Designing a small helical binder for an Lj965 prophage protein

A protein surface that mixes greasy side chains, charged ones and exposed backbone poses an awkward chemical problem. A binder has to bury the nonpolar groups without leaving the polar ones short of partners, and do both from a fairly rigid frame. The surface here belongs to the bacterial Lj965 prophage protein, and the binder is a helical miniprotein of 71 residues. Every structure is a model, and whether a substitution strengthens, weakens or maintains binding is decided by computation, not measurement.

Target sequence: MSITQEEFKYLIGLKKEFKEKDEILLGPSPMTWSRDLNSLNSKDTFIVDFYRGSIEIKKYTFNKRHRTSIVMLRYDSQGRHTNPPGTDERSFDGPHVHIYREGFDAQWAFPISELSLAEDKNMEEVLRKIFNYCNIINYPVIKRSLF

Starting binder: DRMLRAYIRMKIREVAEFIEEYFSDDERLYREFMRELRRIERELRGGDAREVLRKLKRFAARLEAEQLARQ

The two are predicted to dock like this:
Amino acid sequence: MSITQEEFKYLIGLKKEFKEKDEILLGPSPMTWSRDLNSLNSKDTFIVDFYRGSIEIKKYTFNKRHRTSIVMLRYDSQGRHTNPPGTDERSFDGPHVHIYREGFDAQWAFPISELSLAEDKNMEEVLRKIFNYCNIINYPVIKRSLF
Amino acid sequence: DRMLRAYIRMKIREVAEFIEEYFSDDERLYREFMRELRRIERELRGGDAREVLRKLKRFAARLEAEQLARQ
Repeated sequence: MSITQEEFKYLIGLKKEFKEKDEILLGPSPMTWSRDLNSLNSKDTFIVDFYRGSIEIKKYTFNKRHRTSIVMLRYDSQGRHTNPPGTDERSFDGPHVHIYREGFDAQWAFPISELSLAEDKNMEEVLRKIFNYCNIINYPVIKRSLF
Repeated sequence: DRMLRAYIRMKIREVAEFIEEYFSDDERLYREFMRELRRIERELRGGDAREVLRKLKRFAARLEAEQLARQ
């Protein structure tokens, strides 16, 4: 299911908070986790997925027949990607961010400067910038664990 | 004991990376923390590996607490 660009603009701008207030853990090894987000001013719900150097923010919808989600933003810390035909067809080899565009889902990637990131930022700063971009507020403490 | 010492050396590298990542903008703290880490590393060569691991864990907890306080 796709959404219009105006709908995306609305969703990305909604104030969001983590449903649970547990600390966000960045462990000594790669971890996979998902956290629910609620909108403060609507019934919209979202998910943050953290998976081995990638971070996705998705609009989540459940209906009686199936579960659906729309990837709003995905940060990849590494990897190759070429934007599809019909776009700028730009290629990336390294950090990049996919941002939803009507007609392309999340296949259109952009430089990390779109998140106000400079090169060589740690994963904690990446998370903070993504939260800011997606208007996620009052998020839990981010803790880096060494053991 | 060979495996325990290898594990400790790996963790020392990870602690060094943590110090570089979070404290390199404060030269005094960076030097203080790296000096302590190097002291722990020297103790590993001829010391009790389990005692060194306990020291490293206490030091890591201090680093984590300092990083959180600076958020």

Threonine in place of Glu64, in the binder's third helix, is predicted to reduce affinity compared with the starting design. The substitution trades a long acidic side chain for a short, neutral, branched one. Neither design settles into a reliable position on the target, so there are no contacts to explain the drop, and Glu64 stays.

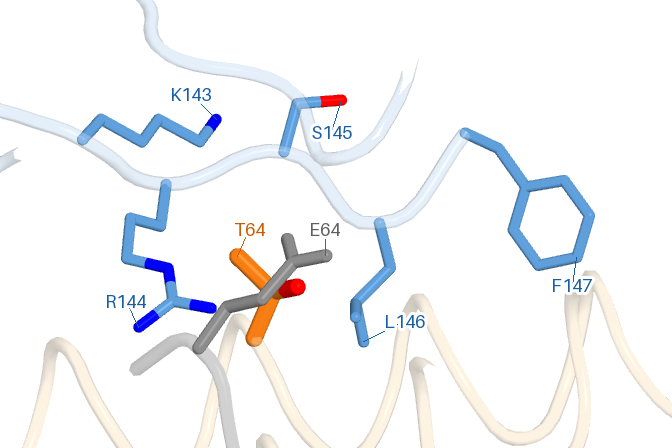
Threonine in place of Glu64 near target residues Lys143 to Phe147, with the old side chain gray, the new one orange and the target's residues blue. In every panel, a dashed line is a polar contact in that particular model; the discussion ignores those that don't recur across predictions.

For the variant with alanine in place of Phe18, in the binder's first helix, predicted affinity falls relative to the start. Removing the ring takes away a broad nonpolar surface, but with both placements uncertain, we cannot assign the loss to any contact.

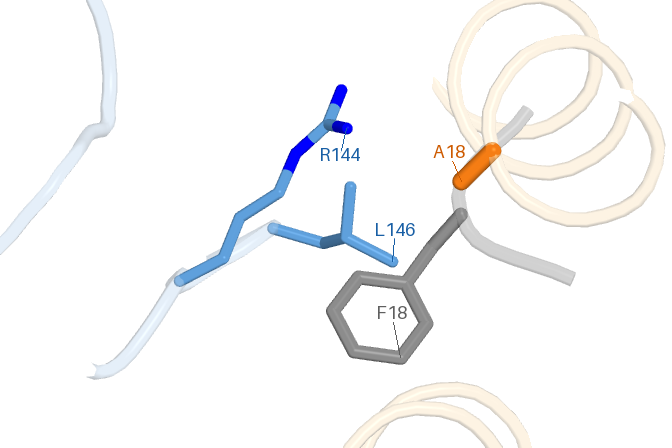
Alanine in place of Phe18, with target Arg144 and Leu146.

The next variant combines tyrosine in place of Lys11, histidine in place of Phe18, valine in place of Tyr22 and aspartate in place of Glu64, and the computed outcome is negative for binding. Three substitutions lie in the first helix and one in the third. The docking is still ambiguous, and none can be blamed individually. The starting design remains the best so far.

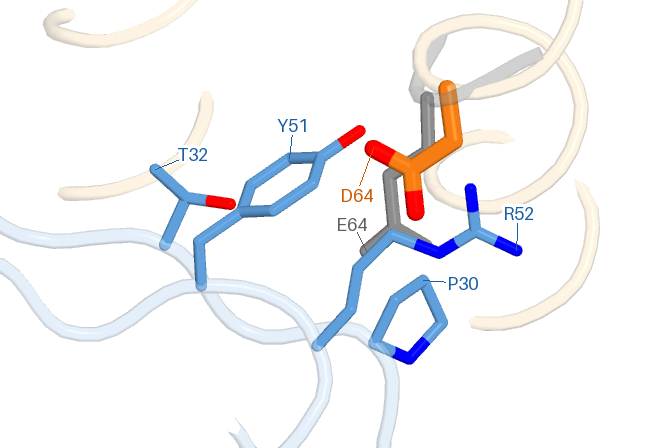
Aspartate in place of Glu64, with the old binder laid onto the new pose and target Pro30, Thr32, Tyr51 and Arg52 drawn.

Valine in place of Leu68, late in the third helix, is predicted to enhance affinity over the start. The binder now has a credible placement along the target's C-terminal stretch, with Val68 resting against the strand residues Val141 and Lys143. Valine is shorter than leucine and branches nearer the backbone, which may let the helix lie closer to that strand. This variant becomes the best design so far.

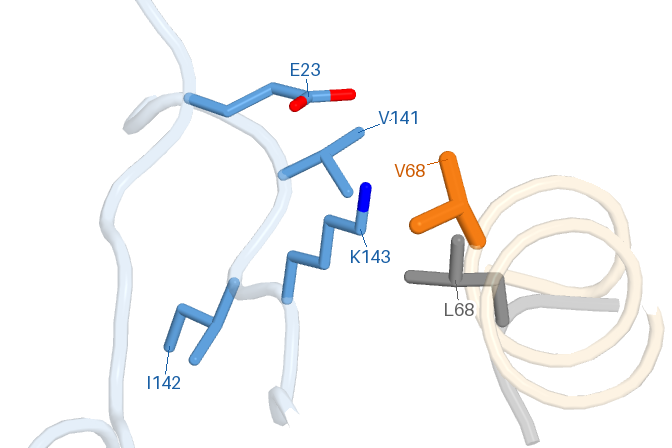
Valine in place of Leu68, with target Glu23, Val141, Ile142 and Lys143.

With glutamine in place of Phe18, predicted affinity falls sharply relative to that design. The phenylalanine lies against the target's Arg144 and Leu146, where a flat ring can cover both the leucine and the hydrocarbon stem of the arginine. With glutamine, the model no longer places the binder with confidence. Since alanine also fared poorly here, the position probably needs nonpolar bulk, and Phe18 is retained.

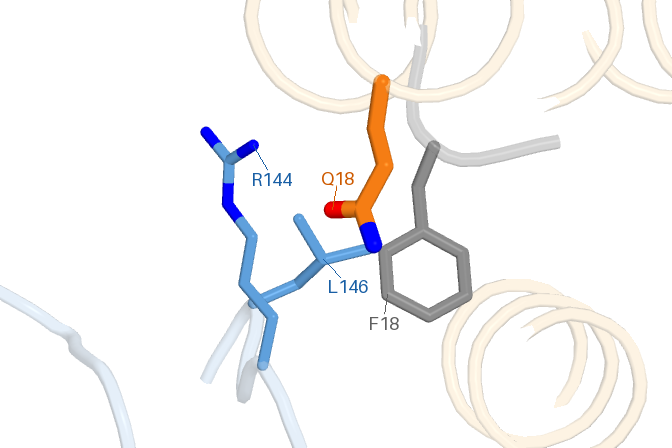
Glutamine in place of Phe18, with target Arg144 and Leu146.

Alanine in place of Val15, in the first helix, computes as flat for binding against the best design so far. Valine leans on the target's Leu146, whereas alanine only grazes it. Meanwhile the binder's Tyr7 picks up a contact with target Phe147, which may offset the lost surface. The substitution is not carried forward.

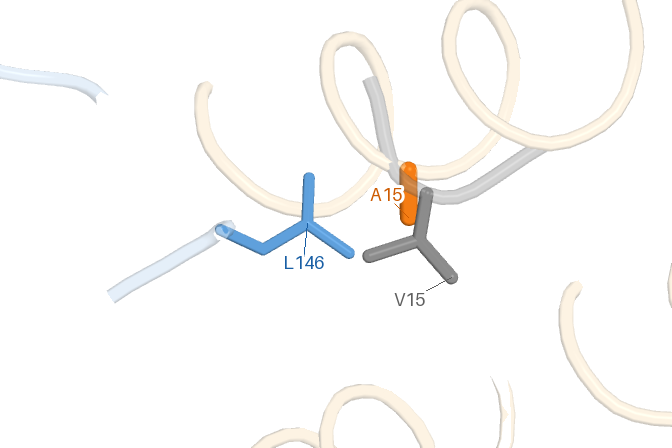
Alanine in place of Val15, with target Leu146.

Aspartate in place of Glu21, further along the same helix, is predicted to preserve affinity. The glutamate forms a hydrogen bond to the target's Asn122 and a salt bridge with Arg144. Aspartate, one methylene shorter, gives up the hydrogen bond but holds the salt bridge, suggesting that the charge pairing matters more. The best design so far still differs from the start only by Val68.

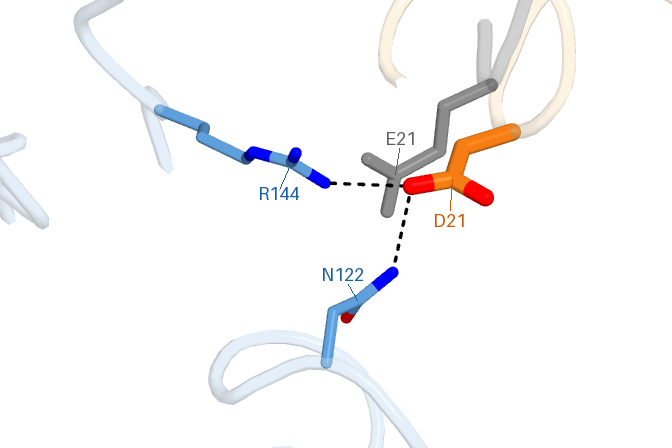
Aspartate in place of Glu21, with target Asn122 and Arg144.

For the variant with aspartate in place of Glu21, serine in place of Tyr22, leucine in place of Phe59 and threonine in place of Glu64, predicted affinity rises markedly. Asp21 keeps the salt bridge to target Arg144 and nestles against both that residue and Asn122. Tyr22 had lain against target Glu124 and Arg144 and hydrogen-bonded to both, while serine hardly reaches them. Position 59, in the third helix, makes no persistent target contact with either side chain.

Glu64 had contacted target Ser145 and Leu146, with a hydrogen bond to the Leu146 backbone. Thr64 instead sits against Lys143 and bonds to the backbone of Arg144. Elsewhere in the binder, Gln67 gains contact with Arg144 and a hydrogen bond to its backbone, and Tyr7 meets Phe147. The smaller side chains may let the third helix settle along the target strand, but no single substitution can take the credit. Aspartate alone was neutral, and threonine alone was unfavorable in the starting design. All four are carried forward.

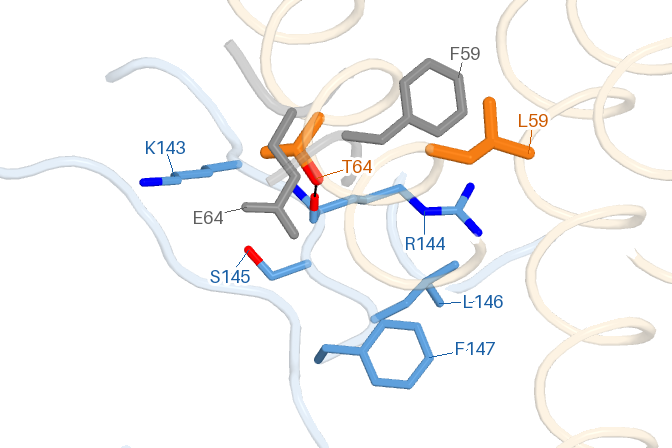
Threonine in place of Glu64 and leucine in place of Phe59, with target residues Lys143 to Phe147.

Asparagine in place of Glu14, in the first helix, gives a strongly negative computed outcome against this new best design. Both side chains merely brush the target's Leu146, so the direct contacts do not explain so large a drop. The binder's Gln67 does lose its packing against Arg144, hinting at a wider shift. Lost charge or asparagine's poorer fit to a helix could contribute. Glu14 stays.

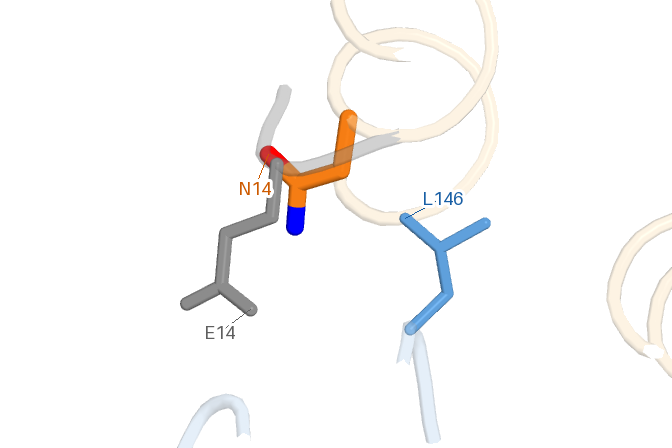
Asparagine in place of Glu14, with target Leu146.

Histidine in place of Tyr7, isoleucine in place of Lys57, tryptophan in place of Val68 and leucine in place of Gln71 are together predicted to reduce affinity greatly. In the best design so far, Tyr7 and Lys57 both touch target Phe147, and Val68 meets Val141 and Lys143. Gln71, at the binder's tip, hydrogen-bonds to Arg128 and the backbone of Ile142. The variant has no dependable docking. Leucine's side chain cannot make those hydrogen bonds, and tryptophan may crowd the strand, but the effects cannot be separated. None of the four is kept.

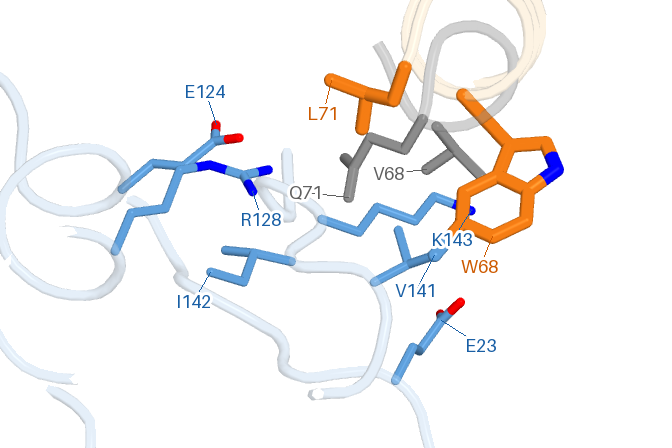
Tryptophan in place of Val68 and leucine in place of Gln71, with target Glu23, Glu124, Arg128 and Val141 to Lys143.

For alanine in place of Val15, now made in the design carrying five substitutions, predicted affinity rises. As before, a firm contact with target Leu146 dwindles to a glancing one, so the contacts alone do not account for the gain. Alanine favors helices more than valine does, and its small size may suit the adjusted interface. The same substitution was neutral earlier, so its value evidently depends on the surrounding residues. Ala15 joins the best design so far.

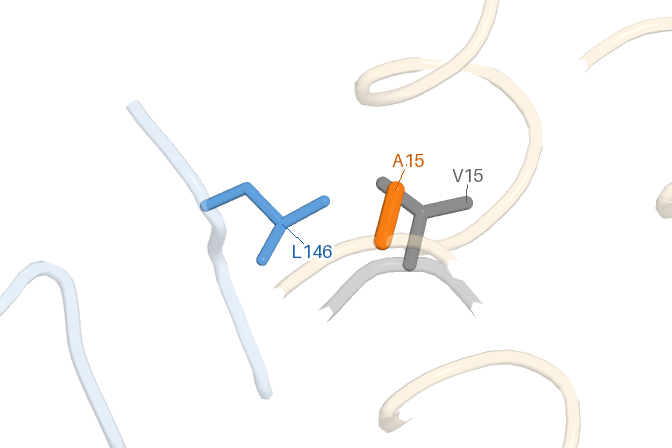
Alanine in place of Val15, with target Leu146.

Leucine in place of Ala60, in the third helix, is computed to be strongly negative for binding. The alanine's methyl group fits against the target's Leu146 and Phe147, and with leucine the placement becomes uncertain. Although this patch is hydrophobic, the helix probably approaches it too closely to admit a larger side chain. Ala60 is retained.

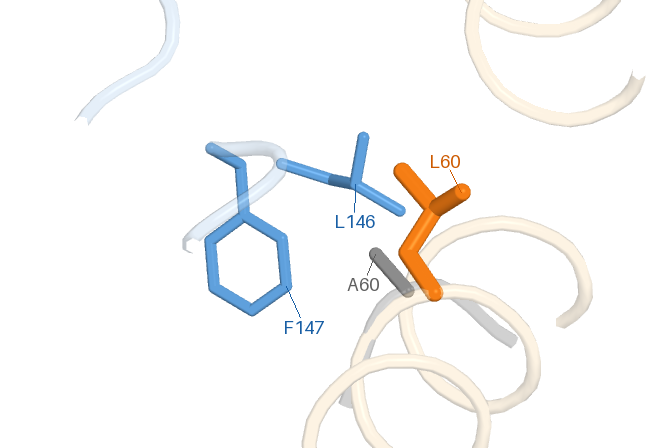
Leucine in place of Ala60, with target Leu146 and Phe147.

Arginine in place of Tyr7, early in the first helix, is predicted to preserve affinity compared with the best design so far. Tyrosine lies against the target's Phe147, while arginine finds no lasting partner on the target. That aromatic contact thus seems dispensable, perhaps because several other binder residues surround Phe147. With no gain, Tyr7 stays.

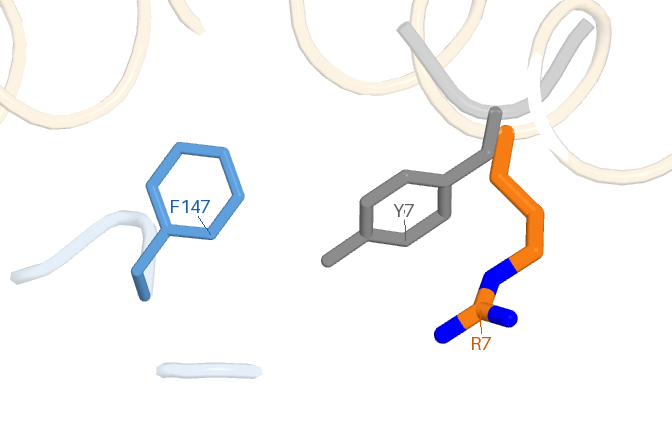
Arginine in place of Tyr7, with target Phe147.

With asparagine in place of Glu17, also in the first helix, predicted affinity stays level. Either side chain only skims the target's Arg144. An acid near an arginine might look important, but the binder's salt bridge there comes from Asp21, and Glu17 appears peripheral. The design is left unchanged.

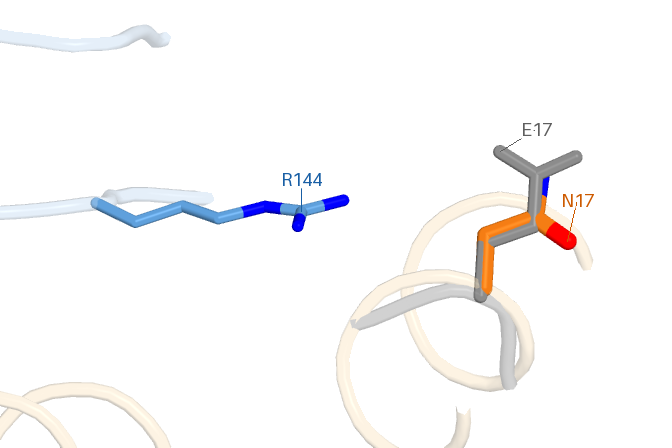
Asparagine in place of Glu17, with target Arg144.

Threonine in place of Val68 comes out flat for computed binding. It rests against target Val141 and Lys143 just as valine does. The two side chains have nearly the same branched shape, with a hydroxyl replacing a methyl. Given that leucine did less well in the starting design, compact shape seems to matter more here than strict hydrophobicity. Val68 is kept.

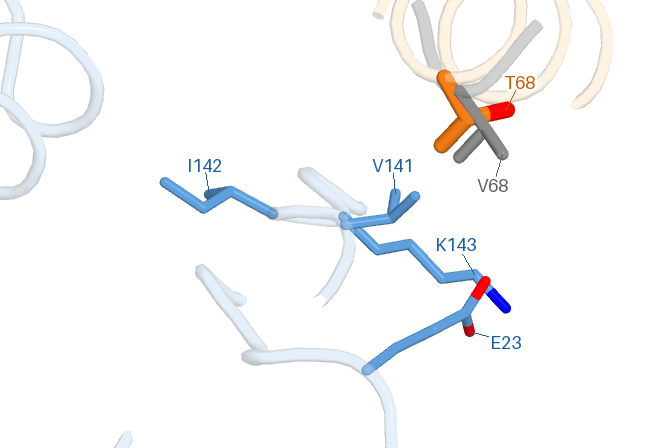
Threonine in place of Val68, with target Glu23, Val141, Ile142 and Lys143.

Arginine in place of Leu56, in the third helix, is predicted to reduce affinity severely. Leucine forms part of the nonpolar surface around the target's Phe147, and the arginine variant cannot be positioned reliably. Burying a charged group there is probably costly, and it may also disturb the packing between the binder's own helices. Leu56 stays.

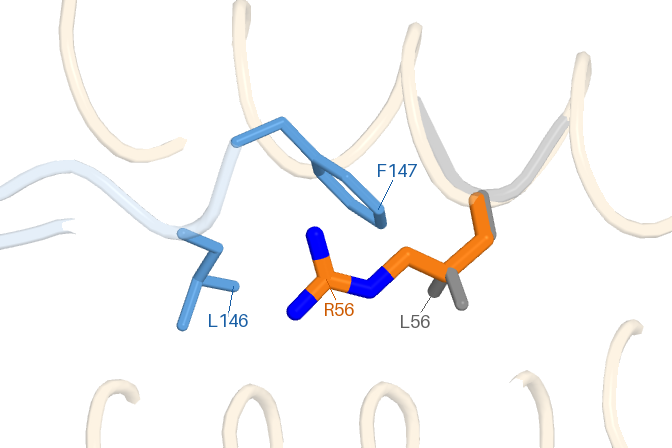
Arginine in place of Leu56, with the variant laid onto the earlier design's pose and target Leu146 and Phe147 drawn.

For the variant with valine in place of Gln67, in the third helix, predicted affinity falls steeply. Glutamine hydrogen-bonds to the target's Glu124 and to the backbone of Ile142 and Arg144, and it also lies against Arg144. Its amide can both donate and accept hydrogen bonds, which suits an exposed strand edge. Valine's side chain can do neither, which probably explains why the variant loses its well-defined placement. Gln67 is retained.

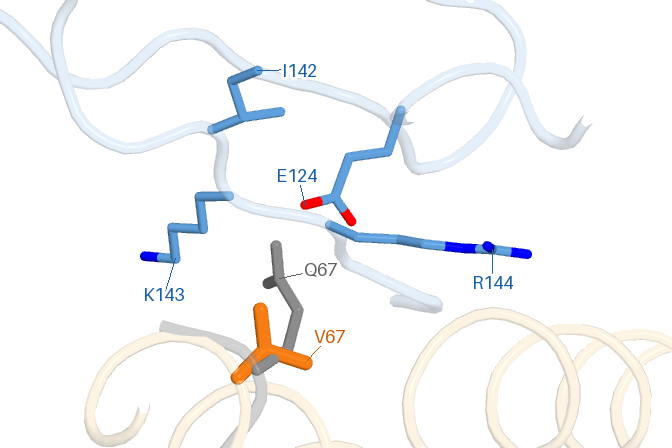
Valine in place of Gln67, with the variant laid onto the earlier design's pose and target Glu124 and Ile142 to Arg144 drawn.

The best design overall carries Ala15, Asp21, Ser22, Leu59, Thr64 and Val68. It is predicted to bind far better than the start, and its interface is modelled with confidence.

Final binder: DRMLRAYIRMKIREAAEFIEDSFSDDERLYREFMRELRRIERELRGGDAREVLRKLKRLAARLTAEQVARQ

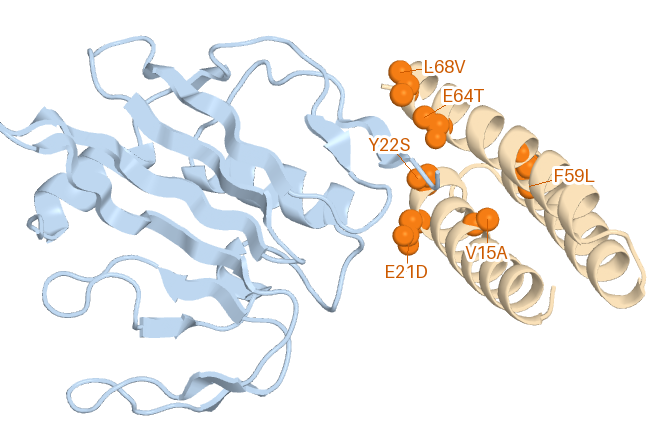
The whole final complex, with the target pale blue, the binder pale orange and the side chains that differ from the start as orange spheres.

The predictions favor a binder that cradles the target's terminal Leu146 and Phe147 while supplying polar partners to the strand just before them. The cradle calls for a large nonpolar ring at binder position 18, a hydrophobic residue at 56 and a very small one at 60, with alanine also preferred at 15 in this setting. Leu53, Lys57 and Lys11 line it too, the last bonding to the Leu146 backbone, though none was tested alone. Tyr7 appears replaceable.

Along the strand, the models favor the amide of Gln67 and a compact, branched side chain at 68. Thr64 and Gln71 add hydrogen bonds to the target backbone, and an acid at 21 pairs with target Arg144. The changes to avoid are extra bulk at 60, arginine at 56, loss of the ring at 18 and loss of hydrogen bonding at 67. Glu14 is also best left in place, although its contacts do not show why.